Target, the Gsl1937 protein from Gloeobacter: MTDIPVSQSAIAEWMKAYIGDFLNVDAQQVDVQTDFERFGLDSAIVVSLISELEEWLELELSPALLFEYPTIDSMAEHLYHQKRQAALTQPVQP

Starting nanobody: QVQLQESGGGLVQAGGSLRLSCAASGNLSGVSRMGWYRQAPGKEREFVASISRFGNTKYADSVKGRFTISRDNAKNTVYLQMNSLKPEDTAVYYCAVEKYELYDDGGLTTYWGQGTQVTVSS

Modelled complex:
Amino acid sequence: MTDIPVSQSAIAEWMKAYIGDFLNVDAQQVDVQTDFERFGLDSAIVVSLISELEEWLELELSPALLFEYPTIDSMAEHLYHQKRQAALTQPVQP
Amino acid sequence: QVQLQESGGGLVQAGGSLRLSCAASGNLSGVSRMGWYRQAPGKEREFVASISRFGNTKYADSVKGRFTISRDNAKNTVYLQMNSLKPEDTAVYYCAVEKYELYDDGGLTTYWGQGTQVTVSS
């Protein structure tokens, strides 16, 4: 359904679940305002996280985004706007 | 959408073993965890086990030490090895996949298989 807006909260909740699974804690314990670097993500995990987001959101993303938007909530807001902007500039298909 | 196909159920004597399989297909982007639930006649569906993409597992207390969940990421398949089976384990076992949806206002959606019967005779 191409006309329904993407969900910023789904992006945030997915990232909480991803990081929670990595840390082996419940997703609800993952603070969306904690800097990504405090979670102890190595470069391989960062690349994997970005790659899964790219596939899910169908966007081109850079791992550098974690430095520009260093928390789950700031990243989710950015990705929501990026995905919404991409949808607004593409033709609607039947 | 996500399609789930369970197999491996059947009738087994108490103390025996069964191995359930669940193959997932379709659009698996956004999937968080895969797992198993079960439902005995007249009871609510209850959690059995789940596994994350990193292999982290969770188990219901009633099955810890007897059941082992595993996954094959290349095949998008999850397995439940059930050992030391008891009559109390008799139920329909359902494969479950939890997926985040971008376009349905963002909720976590659980996809279910059709279920496979496990019957443990005393």

The site is a mostly helical face of the target, with neighbouring loops. The binder's CDR2 sits by target Tyr18, Asp21 and Phe22, while CDR3 reaches target Ile11, Trp14, Trp56 and the loop around Ser7. Numbering runs sequentially along each chain, not by an antibody scheme. Every structure and outcome here is computed, with nothing measured.

## Step 1: L102M

The binder with L102M is predicted to match the current lead, the starting nanobody, which stays. In CDR3, Leu102 rests against target Ile11, Trp56 and Leu57. Methionine trades Ile11 for Glu58 and Lys83, and the backbone hydrogen bond shifts from target Ser7 to Val6. One hydrophobic chain apparently substitutes for another.

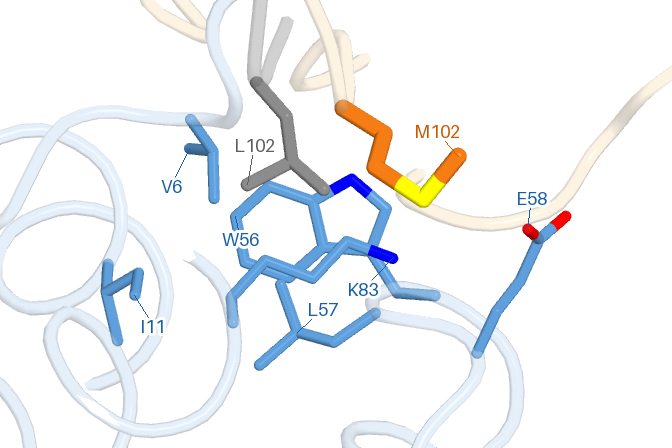
L102M near target Ile11, Trp56 and Leu57, with the old side chain gray, the new one orange and target residues blue. Here and below, any dashes link polar atoms that lie close in one sampled model; the description keeps to bonds found in a majority of the models.

## Step 2: G30I+R53T+D105A

What G30I+R53T+D105A does is reduce predicted binding. The model cannot place this variant reliably, so its contacts are unknown. Threonine cannot make the salt bridges from CDR2's Arg53 to target Asp21 and Glu52, but no single edit can be blamed.

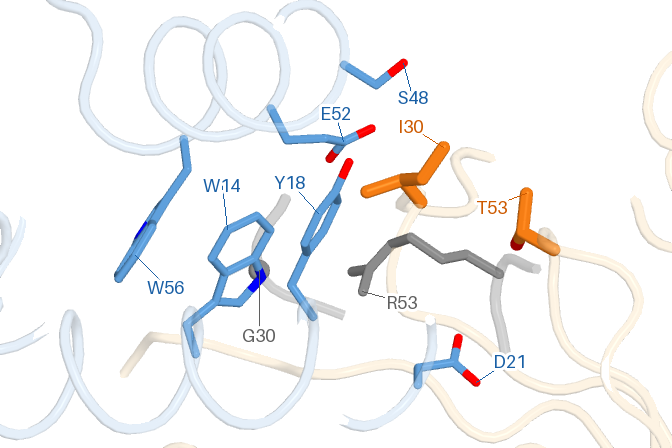
R53T and G30I with target Trp14, Asp21, Glu52 and Trp56.

## Step 3: G30L

The interaction made by the G30L variant is predicted to lose strength against the current lead. In CDR1, Gly30 only grazes target Trp14 and Trp56, whereas leucine lies against both and Glu52. However, binder Arg53 loses its salt bridge to target Asp21, and binder Ser29 leaves target Trp56. The added bulk may displace its neighbours.

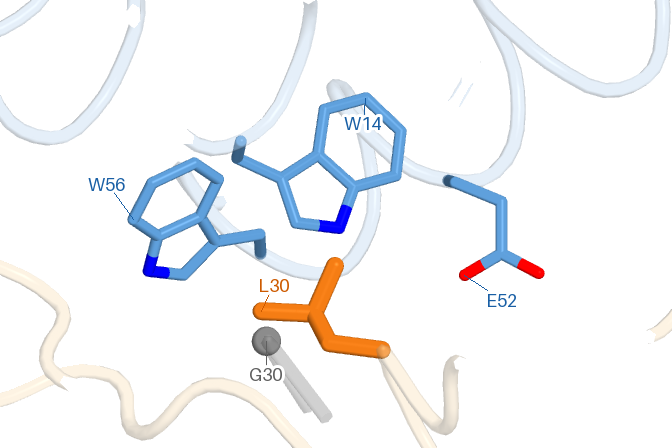
G30L beside target Trp14, Glu52 and Trp56.

## Step 4: S29G

With S29G in place, predicted binding rises, and this becomes the current lead. CDR1 position 29 now only brushes target Trp56, and binder Tyr100 loses its backbone hydrogen bond to that residue. In exchange, binder Val31 gains one to target Trp14. Glycine's flexibility may let the loop settle more comfortably.

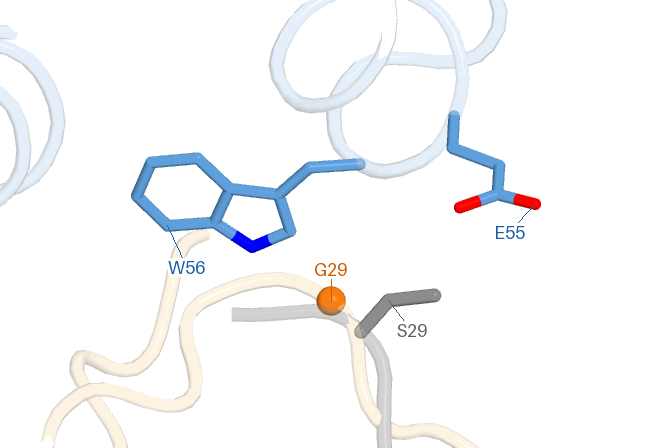
S29G beside target Glu55 and Trp56.

## Step 5: E101T

The binder with E101T is expected to underperform the current lead. In CDR3, Glu101 skims target Ser7, Ala10 and Trp56, and threonine skims only Ala10. Such faint contacts do not explain the decline.

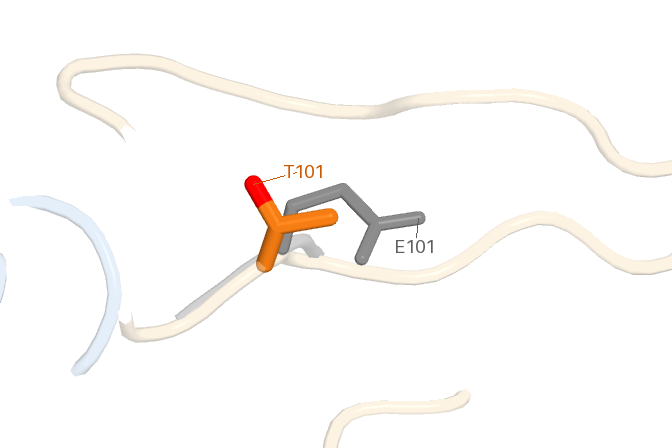
E101T, with no target residue close enough to be drawn.

## Step 6: G29S+S32I+T109Y

G29S+S32I+T109Y lowers predicted binding. In CDR1, Ile32 settles against target Ala17, and restored Ser29 returns to target Trp56, while CDR3 position 109 still makes no lasting contact. Binder Val31 loses its hydrogen bond to target Trp14. Undoing step 4 plausibly contributes, though the edits are not separated.

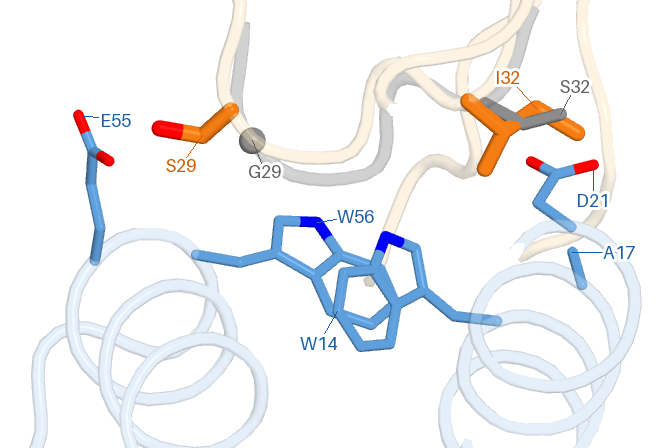
S32I and G29S with target Trp14, Ala17, Asp21 and Trp56.

## Step 7: F54H+Y100S+G106N

The modelled interaction of the F54H+Y100S+G106N variant is far weaker than the current lead's. CDR2's Phe54 lies against target Tyr18, Asp21, Phe22 and Ile45, and histidine loses Ile45. Serine at CDR3 position 100 hydrogen-bonds to the backbone of target Ala10 but gives up Glu13 and Ala17. Binder Asn106 finds no steady partner. The new polar contacts seem a poor exchange for aromatic packing.

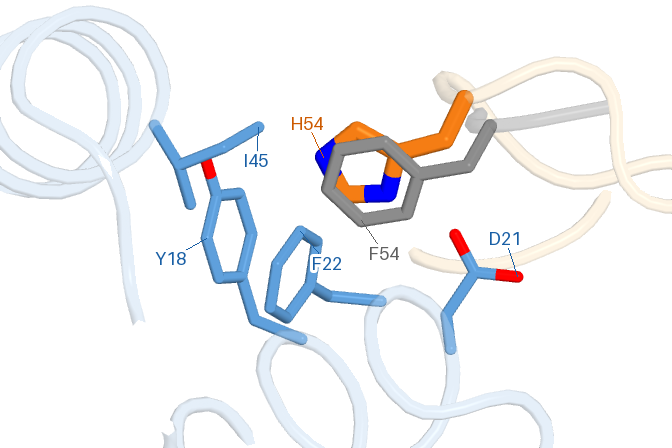
F54H among target Tyr18, Asp21, Phe22 and Ile45.

## Step 8: D104S

With D104S in place, predicted binding rises, making this the current lead. In CDR3, aspartate grazes target Ser7, and serine grazes Ile4 too. Binder Asn56 loses a hydrogen bond to the backbone of target Asp21. These contacts do not account for the gain, though shedding a negative charge near an acidic target may help.

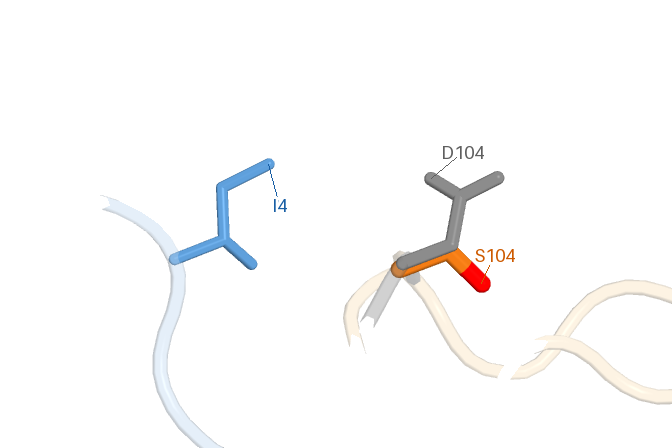
D104S near target Ile4.

## Step 9: S32V+R53G+L102I

The binder with S32V+R53G+L102I is predicted to outbind the current lead, and replaces it. Val32 rests on target Ala17, which serine only brushed, and Ile102 preserves leucine's contacts. Salt bridges from binder Arg53 to target Glu52 and binder Arg33 to target Asp21 disappear. Instead, binder Ser52, Gly53, Phe54 and Asn56 all gain hydrogen bonds to target Asp21. Glycine may let CDR2 close around that residue, but the credit belongs to the three edits together.

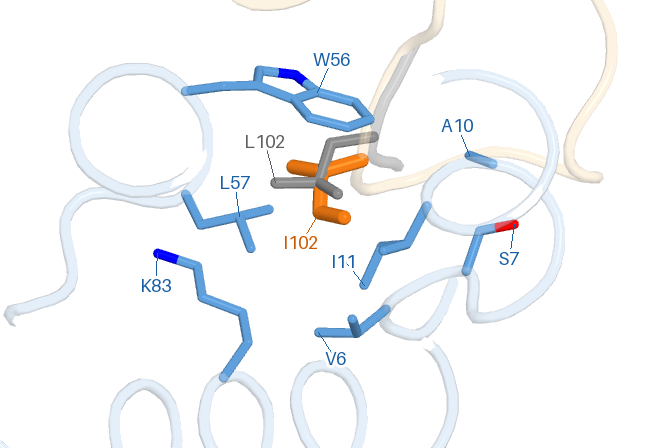
L102I among target Val6, Ser7, Ile11, Trp56 and Leu57.

## Step 10: G30T

What G30T does is sharply reduce predicted binding. Threonine presses on target Trp14 and Glu52, but binder Val32 leaves target Ala17, and binder Ile102 loses its backbone hydrogen bond to target Ser7. As with leucine, a side chain here seems to unsettle contacts elsewhere.

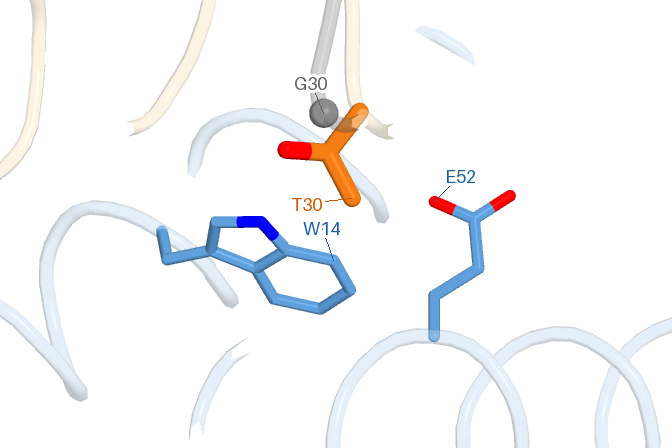
G30T beside target Trp14 and Glu52, with the old binder laid onto the new pose.

## Step 11: V32Q+F54L+Y100H

The V32Q+F54L+Y100H variant loses much of its predicted strength against the current lead. Gln32 still meets target Ala17, but Leu54 misses target Ile45 and His100 misses target Ala10. The backbone hydrogen bonds from binder positions 53 and 54 to target Asp21 also vanish. Smaller replacements for both aromatics probably cover the site less well, although their separate costs are unknown.

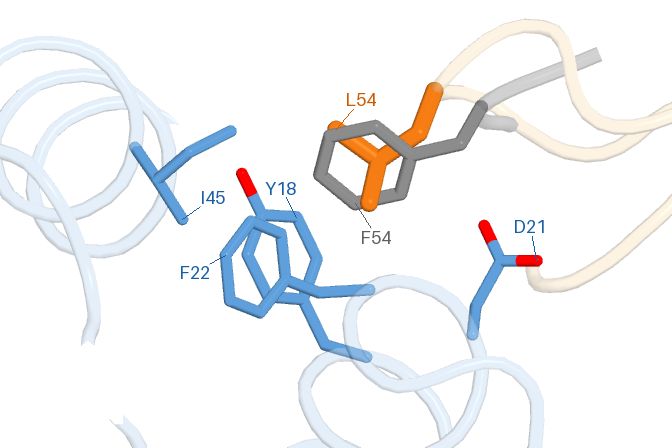
F54L among target Tyr18, Asp21, Phe22 and Ile45.

## Step 12: I102G

With I102G in place, predicted binding falls steeply. Glycine gives up isoleucine's packing against target Val6, Ile11, Trp56 and Leu57, along with the backbone hydrogen bond to Ser7. Even CDR2 loses hydrogen bonds to target Asp21. This single edit suggests that a hydrophobic side chain here anchors the whole interface.

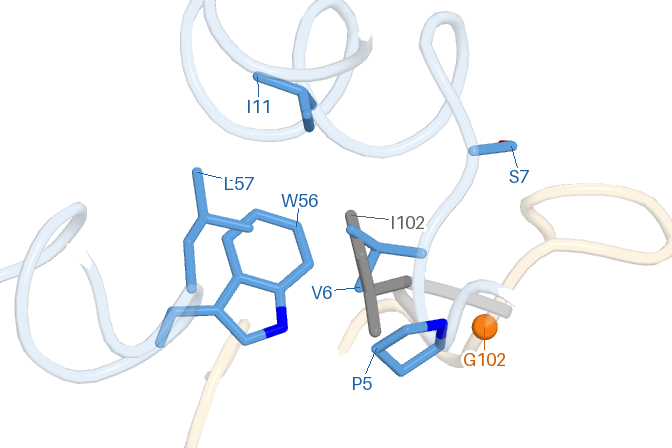
I102G among target Val6, Ser7, Ile11, Trp56 and Leu57.

## Step 13: Y100P

The binder with Y100P is predicted to underperform the current lead by a wide margin. Tyrosine spans target Ala10, Glu13, Trp14 and Trp56, while proline reaches only the tryptophans. Backbone hydrogen bonds to target Ser7 and Asp21 go too. Proline likely covers too little surface, and may also constrain CDR3.

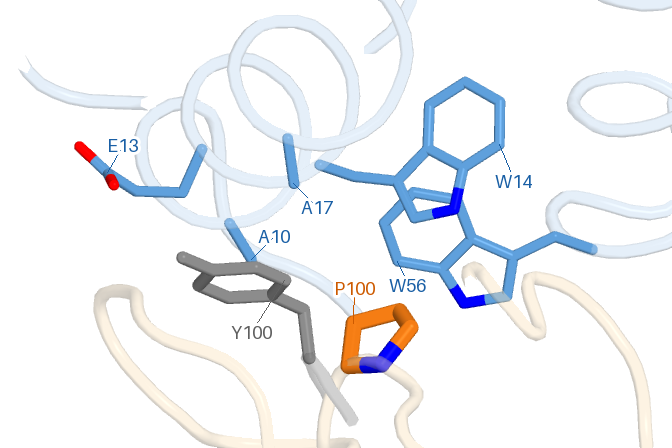
Y100P with target Ala10, Glu13, Trp14 and Trp56.

## Step 14: S104R

S104R leaves predicted binding about as it was, so the current lead stays. Serine brushes target Ile4, Pro5, Ser7 and Ala10, and arginine brushes only Pro5. This position seems peripheral, with room for a long side chain but no apparent reward for positive charge.

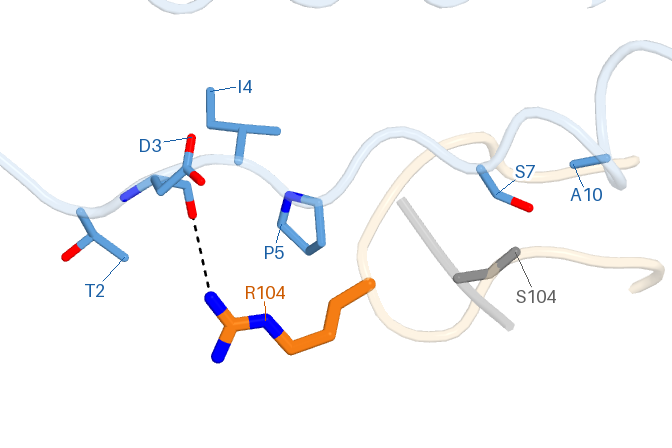
S104R near target Ile4, Pro5, Ser7 and Ala10.

## Step 15: Y100R

The interaction made by the Y100R variant is predicted to be much weaker than the current lead's. Arginine keeps target Trp14 and Trp56, adding a backbone hydrogen bond to the latter, but loses Ala10 and Glu13. Binder Ile102 also slips from target Ser7 and Trp56. Length apparently cannot replace tyrosine's broad, flat ring.

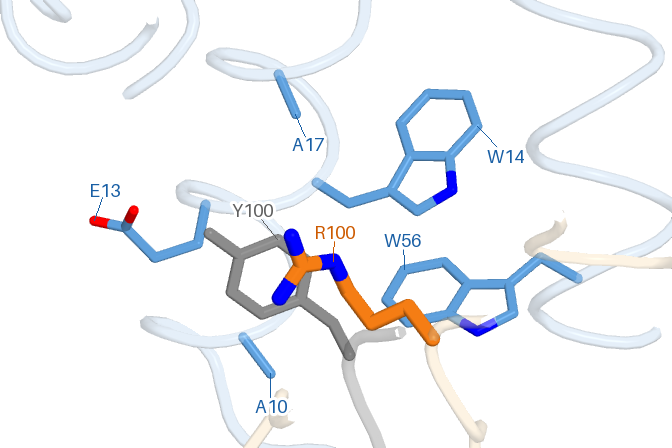
Y100R with target Ala10, Glu13, Trp14 and Trp56.

## Step 16: Y103N

With Y103N in place, predicted binding stays about level, and the current lead is kept. In CDR3, tyrosine leans on target Val6, whereas asparagine leans on Pro5, and binder Ser104 gains a backbone hydrogen bond to target Ser7. This ring appears replaceable.

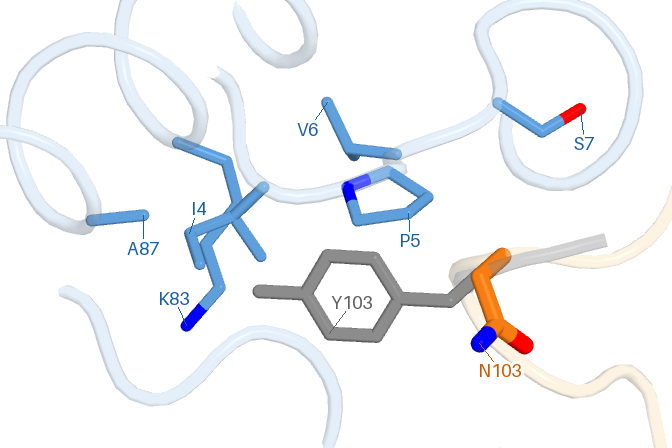
Y103N near target Pro5, Val6 and Ser7.

## What this target wants

The best design comes from step 9 and carries S29G+S32V+R53G+L102I+D104S. It is predicted to bind far better than the starting nanobody, with a confidently modelled interface.

Its sequence: QVQLQESGGGLVQAGGSLRLSCAASGNLGGVVRMGWYRQAPGKEREFVASISGFGNTKYADSVKGRFTISRDNAKNTVYLQMNSLKPEDTAVYYCAVEKYEIYSDGGLTTYWGQGTQVTVSS

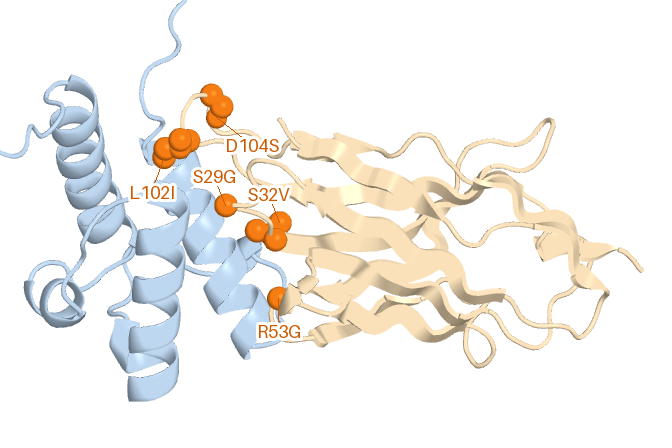
The final complex, with the target pale blue, the binder pale orange and side chains that differ from the start as orange spheres.

The predictions favor two anchors in the binder's CDR3. Position 100 wants tyrosine's broad ring across target Ala10, Glu13, Trp14 and Trp56. Position 102 wants a sizeable hydrophobic side chain, such as isoleucine, leucine or methionine, against target Trp56 and Leu57, with its backbone bonded to the target's N-terminal loop.

In CDR2, they favor Phe54 against target Tyr18, Phe22 and Ile45, with binder Ser52, Gly53 and Asn56 hydrogen-bonding to target Asp21. In CDR1, they favor glycine at 29 and 30, and Val32 on target Ala17. The evidence for binder positions 32, 53 and 54 comes only from combined edits.

Binder positions 103 and 104 look more tolerant, though serine is preferred to aspartate at 104. The predictions argue against adding a side chain at 30, swapping Glu101 for threonine, replacing Tyr100 or stripping position 102 down to glycine.